The starting design is an antibody Fv set against a largely helical stretch of an XRE family transcriptional regulator from Pseudomonadota. All structures and changes in binding described here are predictions, not measurements. Residues are numbered sequentially along each chain.

Target: MKLHVFTGGEARALRKKRGLVQADFWEPFGATQSAGSRYESQMDIPEPIQILMNIAFGSEQQASAIVASLRTLGQPKTKRMPQTSQEDGPAAVSDLP

Starting design: VH: EVQLQESGPSLVKPSQTLSLTCSVTGDSIKRDFWSWIRKFPGNKLEYMGYIFPEGETRYHPSLKSRISITRDTSKNQYYLQLNSVTTEDTATYYCARGQLDYWGQGTSVTVSS VL: DIVLTQSPATLSVTPGDSVSLSCRASQSVDDDLHWYQQKSHESPRLLIKYASELLSGIPSRFSGSGSGTDFTLSINSVETEDFGMYFCQQAYSTPLTFGGGTKLEIK

Backbone model:
Amino acid sequence: MKLHVFTGGEARALRKKRGLVQADFWEPFGATQSAGSRYESQMDIPEPIQILMNIAFGSEQQASAIVASLRTLGQPKTKRMPQTSQEDGPAAVSDLP
Amino acid sequence: EVQLQESGPSLVKPSQTLSLTCSVTGDSIKRDFWSWIRKFPGNKLEYMGYIFPEGETRYHPSLKSRISITRDTSKNQYYLQLNSVTTEDTATYYCARGQLDYWGQGTSVTVSS
Amino acid sequence: DIVLTQSPATLSVTPGDSVSLSCRASQSVDDDLHWYQQKSHESPRLLIKYASELLSGIPSRFSGSGSGTDFTLSINSVETEDFGMYFCQQAYSTPLTFGGGTKLEIK
């Protein structure tokens, strides 16, 4: 399954489009305001946050696939989803939150 | 076009509760976050707090013990309640859309005995 | 709390002059800094968001610059309608704060 790799510039644009302060944007992703500030300007966004951002801003199909894959890890005795997703195309970055 | 209008009393006695209404037309209050700001005599502005579409709020820490921002989505209105007012709460009160791109006209509130 | 210090407190100019208004933050706010105009008996009006993004409908004689702690609002060739108060505001962290304002008045 291929994730879109959000840049700091893209994340900043998504936050600004909603008019949110950094704390309100980044805290749902498990990041502090100060970490979010560094992600927007200087640091790569960590892969766990990339996964969450793909769920938040990706297509419904992409978001559902990511969630379904993760939930196989929590199931006590069923076959897991394959590591390689069969989804068509990567999720597009949405202008809507 | 988005329009906001504040309403409420212009005079409140010390220790009473200030209650203001913001009526919004041209937008649904469920689609954005909404703010209260006040301007003191002497041109000092204070961002009091805001309410999210889901009803969650954020307040200025100095006001947190006595402020409440609420909404009624069926009336497309949101509200400010400020408890235990003193003369230091005398100000012009504004409601505004989250990014502060649309403001109400403001309502002057005097706290005096 | 992030303190925004605006200078000068009052700026007296003749229409046609070009001016710069300063806003200094007590710590970095990146570019999460907005500018407002408030004329007598009116509500504040958002002019510039995120340090340099001019809102639709604002005359192009207004511009903003800066990042981090030092920000400037510039008005190229002041017009009579521009007189009034100007405030900066940071949207970097809570509590959200405003500067003390600069009064732009006719000389």
């Amino acid at each position: 399954m291929k994730l879109h790799v959000f840049t700091g510039g893209e994340a900043r644009a998504l936050r600004k489009k909603r008019g949110l302060v950094q704390a309100d944007f980044w805290e749902p992703f498990g990041a502090t305001q100060s970490a979010g500030s560094r992600y927007e300007s200087q640091m790569d966004i960590p892969e766990p946050i990339q996964i969450l951002m793909n769920i938040a801003f990706g297509s419904e199909q992409q978001a559902s696939a990511i969630v379904a894959s993760l939930r196989t890890l929590g199931q006590p005795k069923t076959k897991r989803m394959p590591q390689t997703s069969q989804e068509d195309g990567p999720a597009a970055v949405s202008d809507l939150p | 076009e988005v329009q906001l209008q504040e309403s409420g009393p212009s005079l409140v006695k010390p220790s009473q509760t200030l209650s203001l209404t913001c009526s919004v037309t041209g937008d649904s209050i469920k689609r954005d976050f909404w703010s209260w700001i006040r301007k003191f005599p002497g041109n000092k502005l204070e961002y009091m707090g805001y309410i999210f579409p889901e009803g969650e709020t954020r307040y200025h820490p100095s006001l947190k013990s006595r402020i409440s921002i609420t909404r009624d989505t069926s009336k497309n209105q949101y509200y400010l309640q400020l408890n235990s007012v003193t003369t230091e709460d005398t100000a012009t009160y504004y409601c505004a859309r989250g990014q502060l791109d649309y403001w109400g006209q403001g309502t002057s509130v005097t706290v005096s005995s | 709390d992030i303190v925004l210090t605006q200078s000068p407190a009052t700026l007296s100019v003749t229409p046609g002059d070009s001016v710069s208004l300063s806003c200094r933050a007590s710590q970095s706010v990146d570019d999460d800094l907005h500018w407002y105009q408030q004329k007598s008996h009116e509500s504040p009006r958002l002019l510039i968001k995120y340090a340099s993004e001019l809102l639709s409908g604002i005359p192009s004689r207004f511009s903003g610059s800066g990042s981090g702690t030092d920000f400037t609002l510039s008005i190229n060739s002041v017009e009579t309608e521009d007189f009034g108060m100007y405030f900066c505001q940071q949207a970097y962290s809570t509590p959200l704060t405003f500067g003390g304002g600069t009064k732009l008045e006719i000389k």

Heavy-chain Y50, F52 and R58 gather around target D24, with Y50 forming a hydrogen bond to it and R58 a salt bridge. The target's G19–V21 loop lies against heavy-chain F33 and Q99 and light-chain L96, and Q99 also hydrogen-bonds to the backbone of target K16. Light-chain D31 pairs with target R12 and K16, and light-chain D32 with target R15. Light-chain D30 hydrogen-bonds to target S37, while light-chain Y50 rests on target K16 and light-chain Y92 on target Q22 and Q33.

Mutating heavy-chain Q to E at position 99 is expected to reduce affinity sharply. The glutamine in CDR-H3 bonds to the backbone of target K16 and lies against G19, whereas the glutamate variant cannot be placed reliably on the target. Glutamate is similar in shape but has no amide to donate a hydrogen bond, and its charge may be poorly tolerated beside backbone carbonyls.

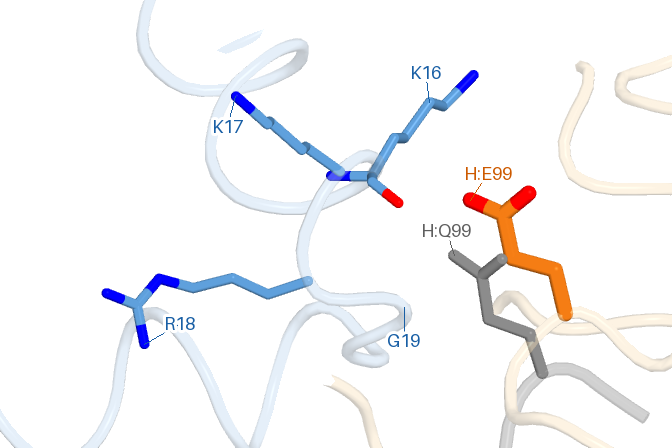
Heavy-chain Q to E at position 99 near target K16, K17, R18 and G19, with the old side chain gray, the new one orange and target residues blue. Here and below, any dashes link polar atoms that lie close in one sampled model; only those that persist from model to model count as bonds in the text.

With heavy-chain F to L at position 52, computed binding is essentially unchanged. Both side chains sit against target D24, which suggests that this contact needs no aromatic ring. The working design, the best so far and the basis for each variant, keeps phenylalanine.

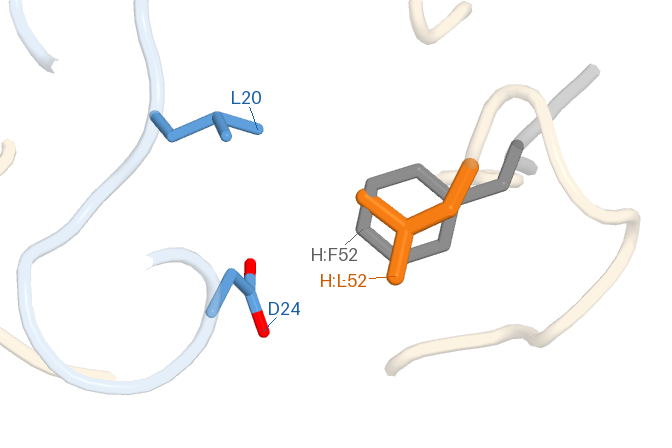
Heavy-chain F to L at position 52, with target L20 and D24.

Light-chain T to R at position 94 makes computed binding go up substantially. The threonine in CDR-L3 has no consistent contact with the target, but the arginine forms salt bridges with target D24 and E27. Its length and positive charge suit these acids, which lie about a helical turn apart. The mutation enters the working design.

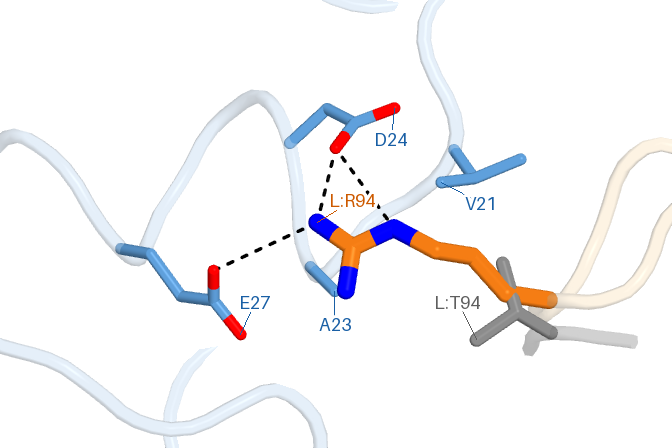
Light-chain T to R at position 94, with target V21, A23, D24 and E27.

Changing light-chain A to V at position 91 leaves predicted affinity about level. Alanine grazes target L20 and V21, and the larger valine only brushes V21. A salt bridge appears between light-chain D32 and target R12 without evident benefit, and alanine stays.

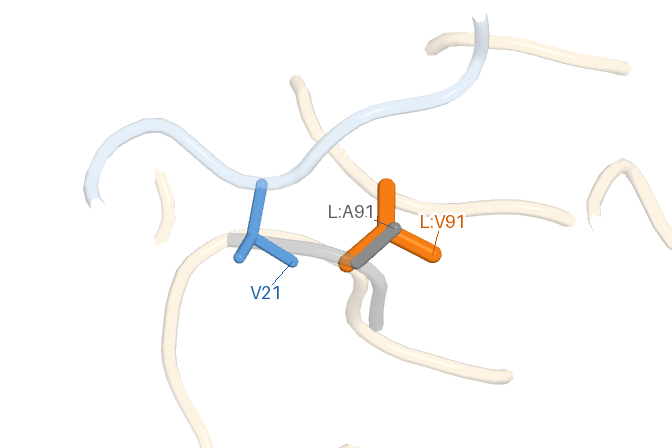
Light-chain A to V at position 91, with target V21.

For light-chain S to T at position 93, no real change in affinity is expected. Serine makes glancing contact with target V21 and Q33, while threonine hydrogen-bonds to Q33. Such a bond may do little more than replace one to water, and the mutation is not kept.

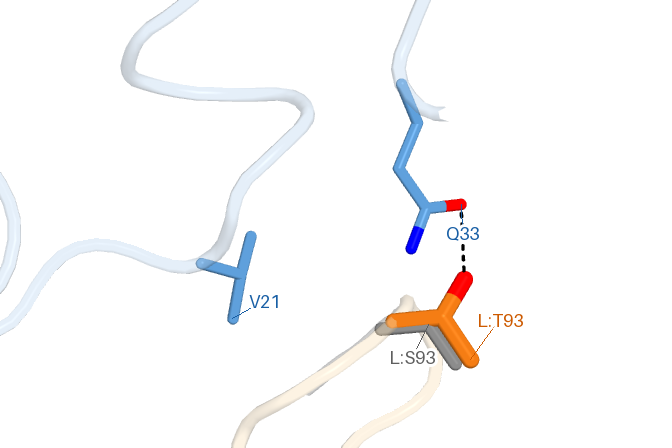
Light-chain S to T at position 93, with target V21 and Q33.

Light-chain S to K at position 93 has little effect on computed binding. Lysine only skims target Q33 and finds no acidic partner, although neighboring light-chain Y92 gains a hydrogen bond to Q33. Serine remains in the working design.

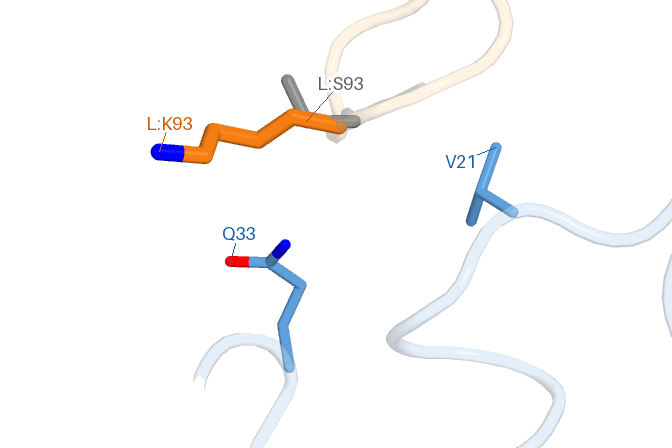
Light-chain S to K at position 93, with target V21 and Q33.

The mutation of heavy-chain Y to H at position 50 is expected to reduce affinity. Histidine preserves the hydrogen bond to target D24 but loses the close fit of the tyrosine ring against that residue. The bond alone therefore seems insufficient, and tyrosine is retained.

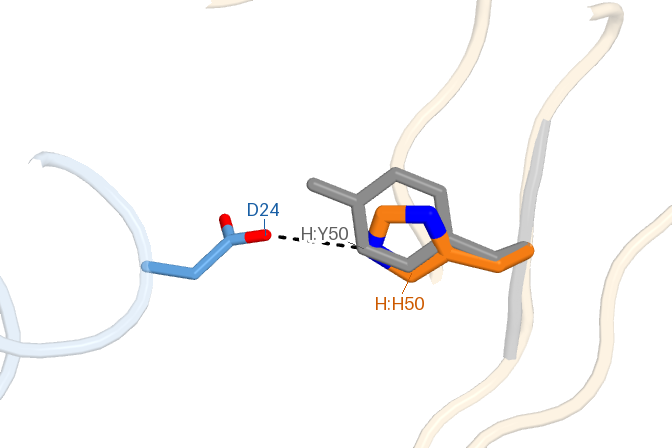
Heavy-chain Y to H at position 50 beside target D24, with the old binder superimposed on the new pose.

When heavy-chain Q is changed to W at position 99, computed binding goes down. In the working design, glutamine now bonds to the backbone of target K17 and lies against R18 and G19. Tryptophan spreads across K16 through G19 but makes no such bond. Together with the glutamate result, this suggests that a well-placed amide matters more here than broad coverage, and Q99 stays.

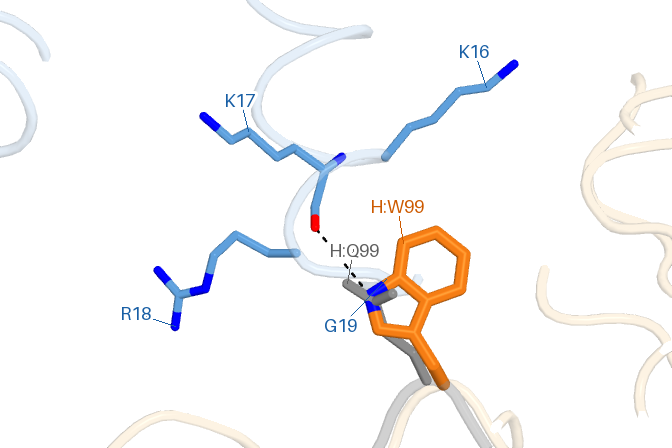
Heavy-chain Q to W at position 99, with target K16, K17, R18 and G19.

Light-chain D to Y at position 32 is expected to reduce affinity greatly. The aspartate in CDR-L1 forms a salt bridge with target R15, and with tyrosine the model finds no dependable binding arrangement. Loss of charge and added bulk beside this basic helix could both contribute. The variant is discarded.

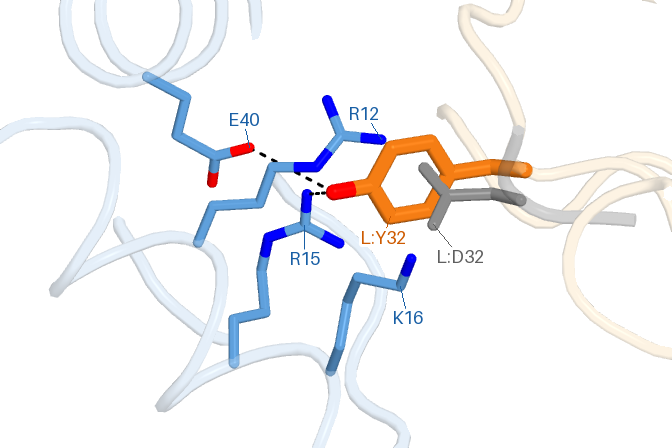
Light-chain D to Y at position 32, with target R12, R15, K16 and E40.

With heavy-chain F to Y at position 52, computed binding goes down steeply. Phenylalanine nestles against target L20 and D24 in the working design, while the placement of the tyrosine variant is too uncertain to assign contacts. Since leucine is tolerated, the added hydroxyl may be too long or too polar for the site. Phenylalanine is kept.

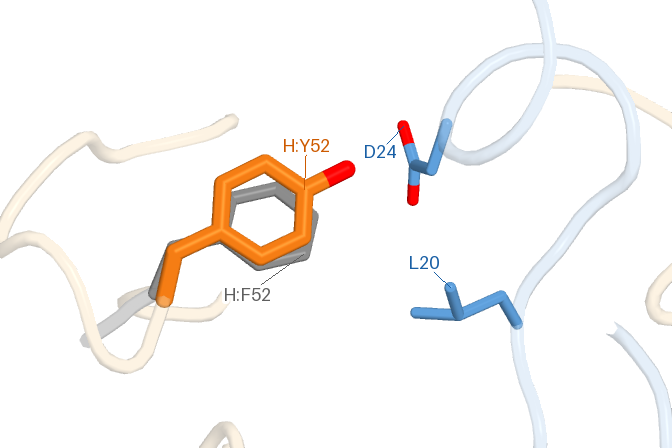
Heavy-chain F to Y at position 52, with target L20 and D24.

Replacing heavy-chain Y with D at position 50 lowers predicted affinity, so the working design stands. Aspartate makes no lasting target contact, giving up both the hydrogen bond and the ring contact with target D24, whose negative charge it shares. Heavy-chain Q99 also loses contact with target G19, and light-chain R94 its salt bridge to target E27. As with histidine, a smaller residue appears unable to do the tyrosine's job.

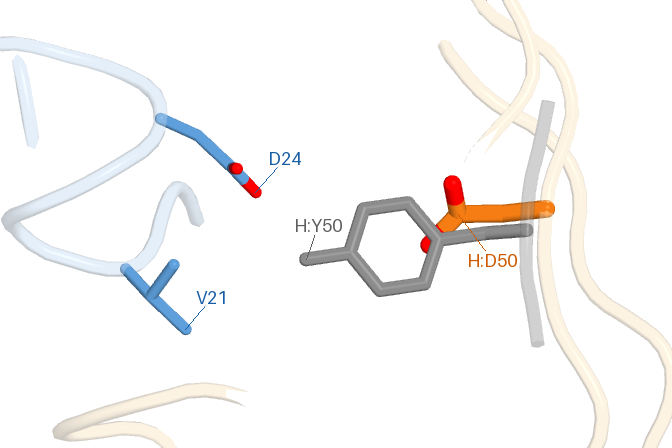
Heavy-chain Y to D at position 50, with target V21 and D24.

Light-chain L to Q at position 96 is expected to enhance affinity. Both residues rest against target V21, so the local contact does not explain the gain. Elsewhere, the backbone of light-chain Y92 gains a hydrogen bond to the backbone of target Q22, while heavy-chain Q99 loses contact with target G19. A subtle reseating of CDR-L3 may be responsible. Q96 joins R94 in the working design.

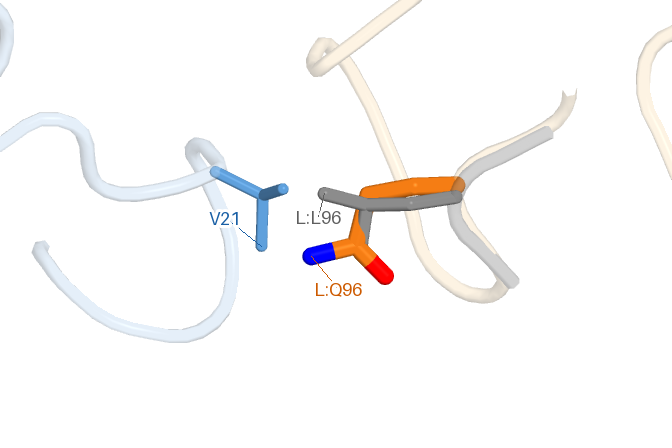
Light-chain L to Q at position 96, with target V21.

Computed binding goes up with light-chain Y to L at position 92. Leucine keeps both the backbone hydrogen bond and the close contact with target Q22, while giving up the tyrosine's hydrogen bond to target S37. That bond appears dispensable, and a more compact side chain may fit Q22 better, though the contacts alone do not establish this. The mutation is carried forward.

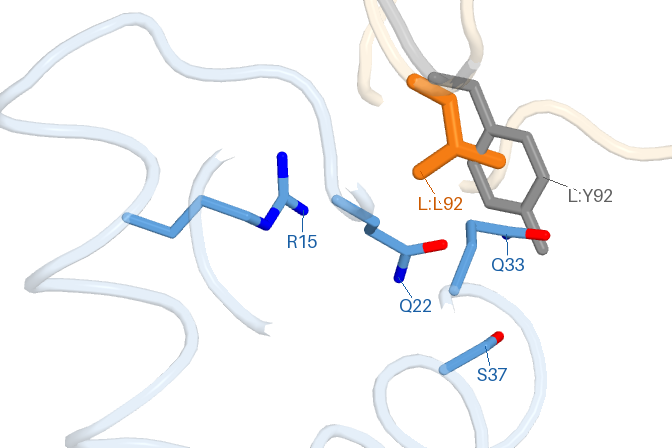
Light-chain Y to L at position 92, with target R15, Q22, Q33 and S37.

Mutating light-chain D to S at position 30 leaves computed binding much as it is. In the working design, the aspartate forms a salt bridge with target R12 but also sits near the negatively charged target E40. Serine hydrogen-bonds to R12 instead, so weaker attraction may be offset by relief from repulsion. Aspartate is retained.

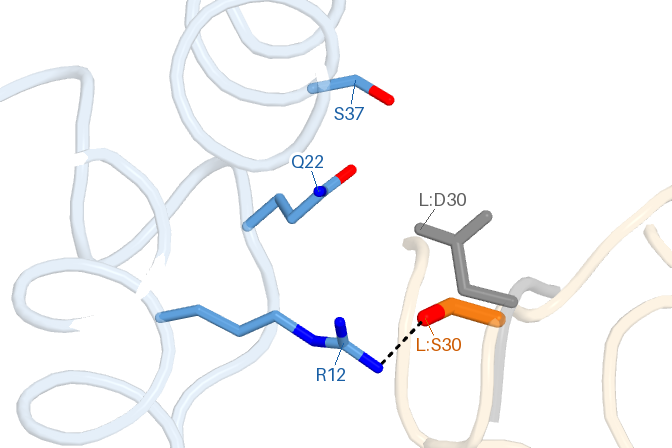
Light-chain D to S at position 30, with target R12, Q22 and S37.

Heavy-chain I to V at position 29 is expected to make little difference to affinity. Neither side chain engages the target consistently, so trimming this CDR-H1 residue has no direct bearing on the interface. The mutation is not adopted.

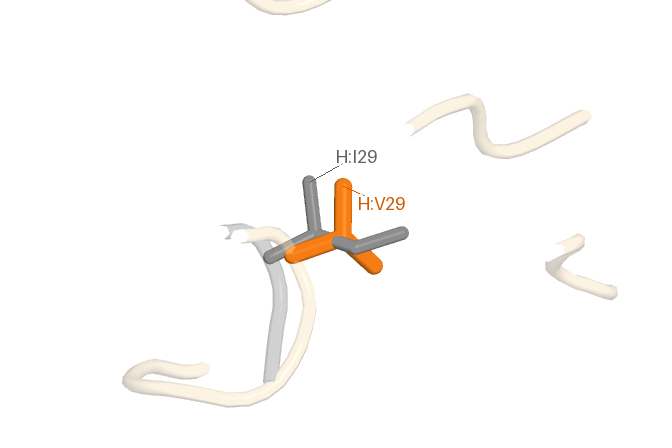
Heavy-chain I to V at position 29, with no target residue near enough to be shown.

With light-chain L to G at position 92, computed binding goes down. The backbone hydrogen bond to target Q22 survives, but the side-chain contact with Q22 disappears, and glycine may also loosen the loop. Leucine stays, its advantage over both tyrosine and glycine suggesting that an intermediate size suits this position.

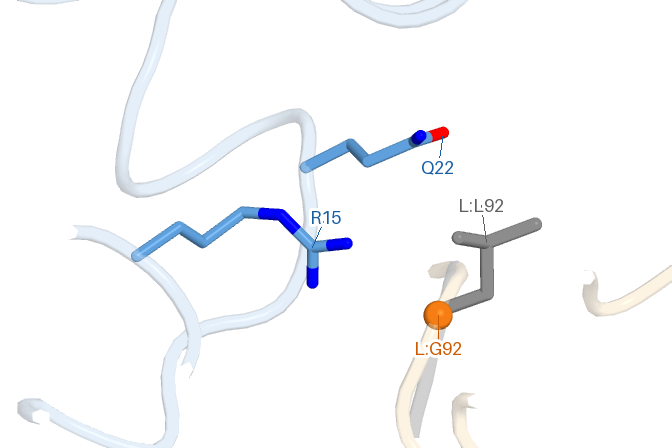
Light-chain L to G at position 92, with target R15 and Q22.

Light-chain S to T at position 93, now in the design carrying L92, R94 and Q96, again leaves predicted affinity about the same. This time threonine, like serine, only grazes target V21 and Q33. Light-chain D30 loses its salt bridge to target R12 at no evident cost. Serine is kept.

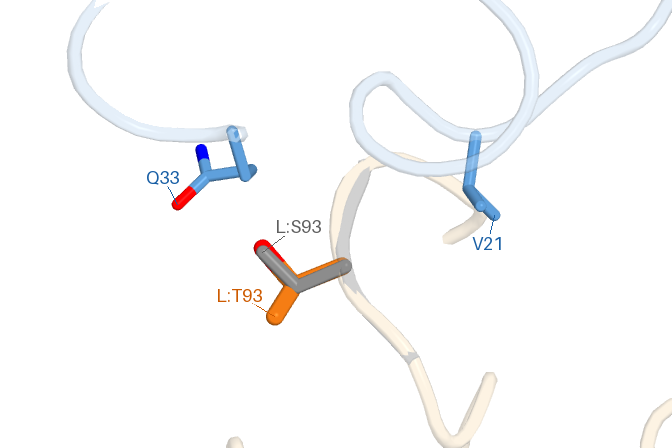
Light-chain S to T at position 93, with target V21 and Q33.

The best design overall carries three light-chain mutations, all in CDR-L3: Y to L at position 92, T to R at position 94 and L to Q at position 96. Its interface is modelled with confidence, and its affinity is expected to be far higher than that of the starting design.

Final design: VH: EVQLQESGPSLVKPSQTLSLTCSVTGDSIKRDFWSWIRKFPGNKLEYMGYIFPEGETRYHPSLKSRISITRDTSKNQYYLQLNSVTTEDTATYYCARGQLDYWGQGTSVTVSS VL: DIVLTQSPATLSVTPGDSVSLSCRASQSVDDDLHWYQQKSHESPRLLIKYASELLSGIPSRFSGSGSGTDFTLSINSVETEDFGMYFCQQALSRPQTFGGGTKLEIK

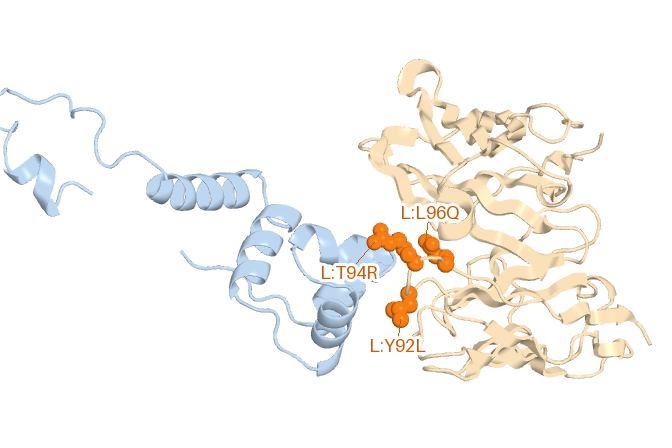
The whole final complex, with the target pale blue, the binder pale orange and side chains that differ from the start as orange spheres.

For this target, the predictions favor a binder that complements two oppositely charged patches and fits closely around the loop between them. Acidic D24 and E27 call for a long, positive side chain at light-chain position 94, the source of the largest computed gain. It works alongside heavy-chain R58, a tyrosine at heavy-chain position 50 and a nonpolar phenylalanine or leucine at heavy-chain position 52. Basic R12, R15 and K16 are met by light-chain D31 and D32, although only D32 is tested by mutation.

In the middle, heavy-chain F33 covers target G19 and L20, and the predictions favor glutamine at heavy-chain position 99 to bond with the target backbone. They also favor glutamine at light-chain position 96 beside target V21 and leucine at light-chain position 92 against target Q22. The changes tried at light-chain positions 30, 91 and 93 and heavy-chain position 29 offer little. The substitutions to avoid, by these predictions, are glutamate or tryptophan at heavy-chain position 99, histidine or aspartate at heavy-chain position 50, tyrosine at heavy-chain position 52 or light-chain position 32, and glycine at light-chain position 92.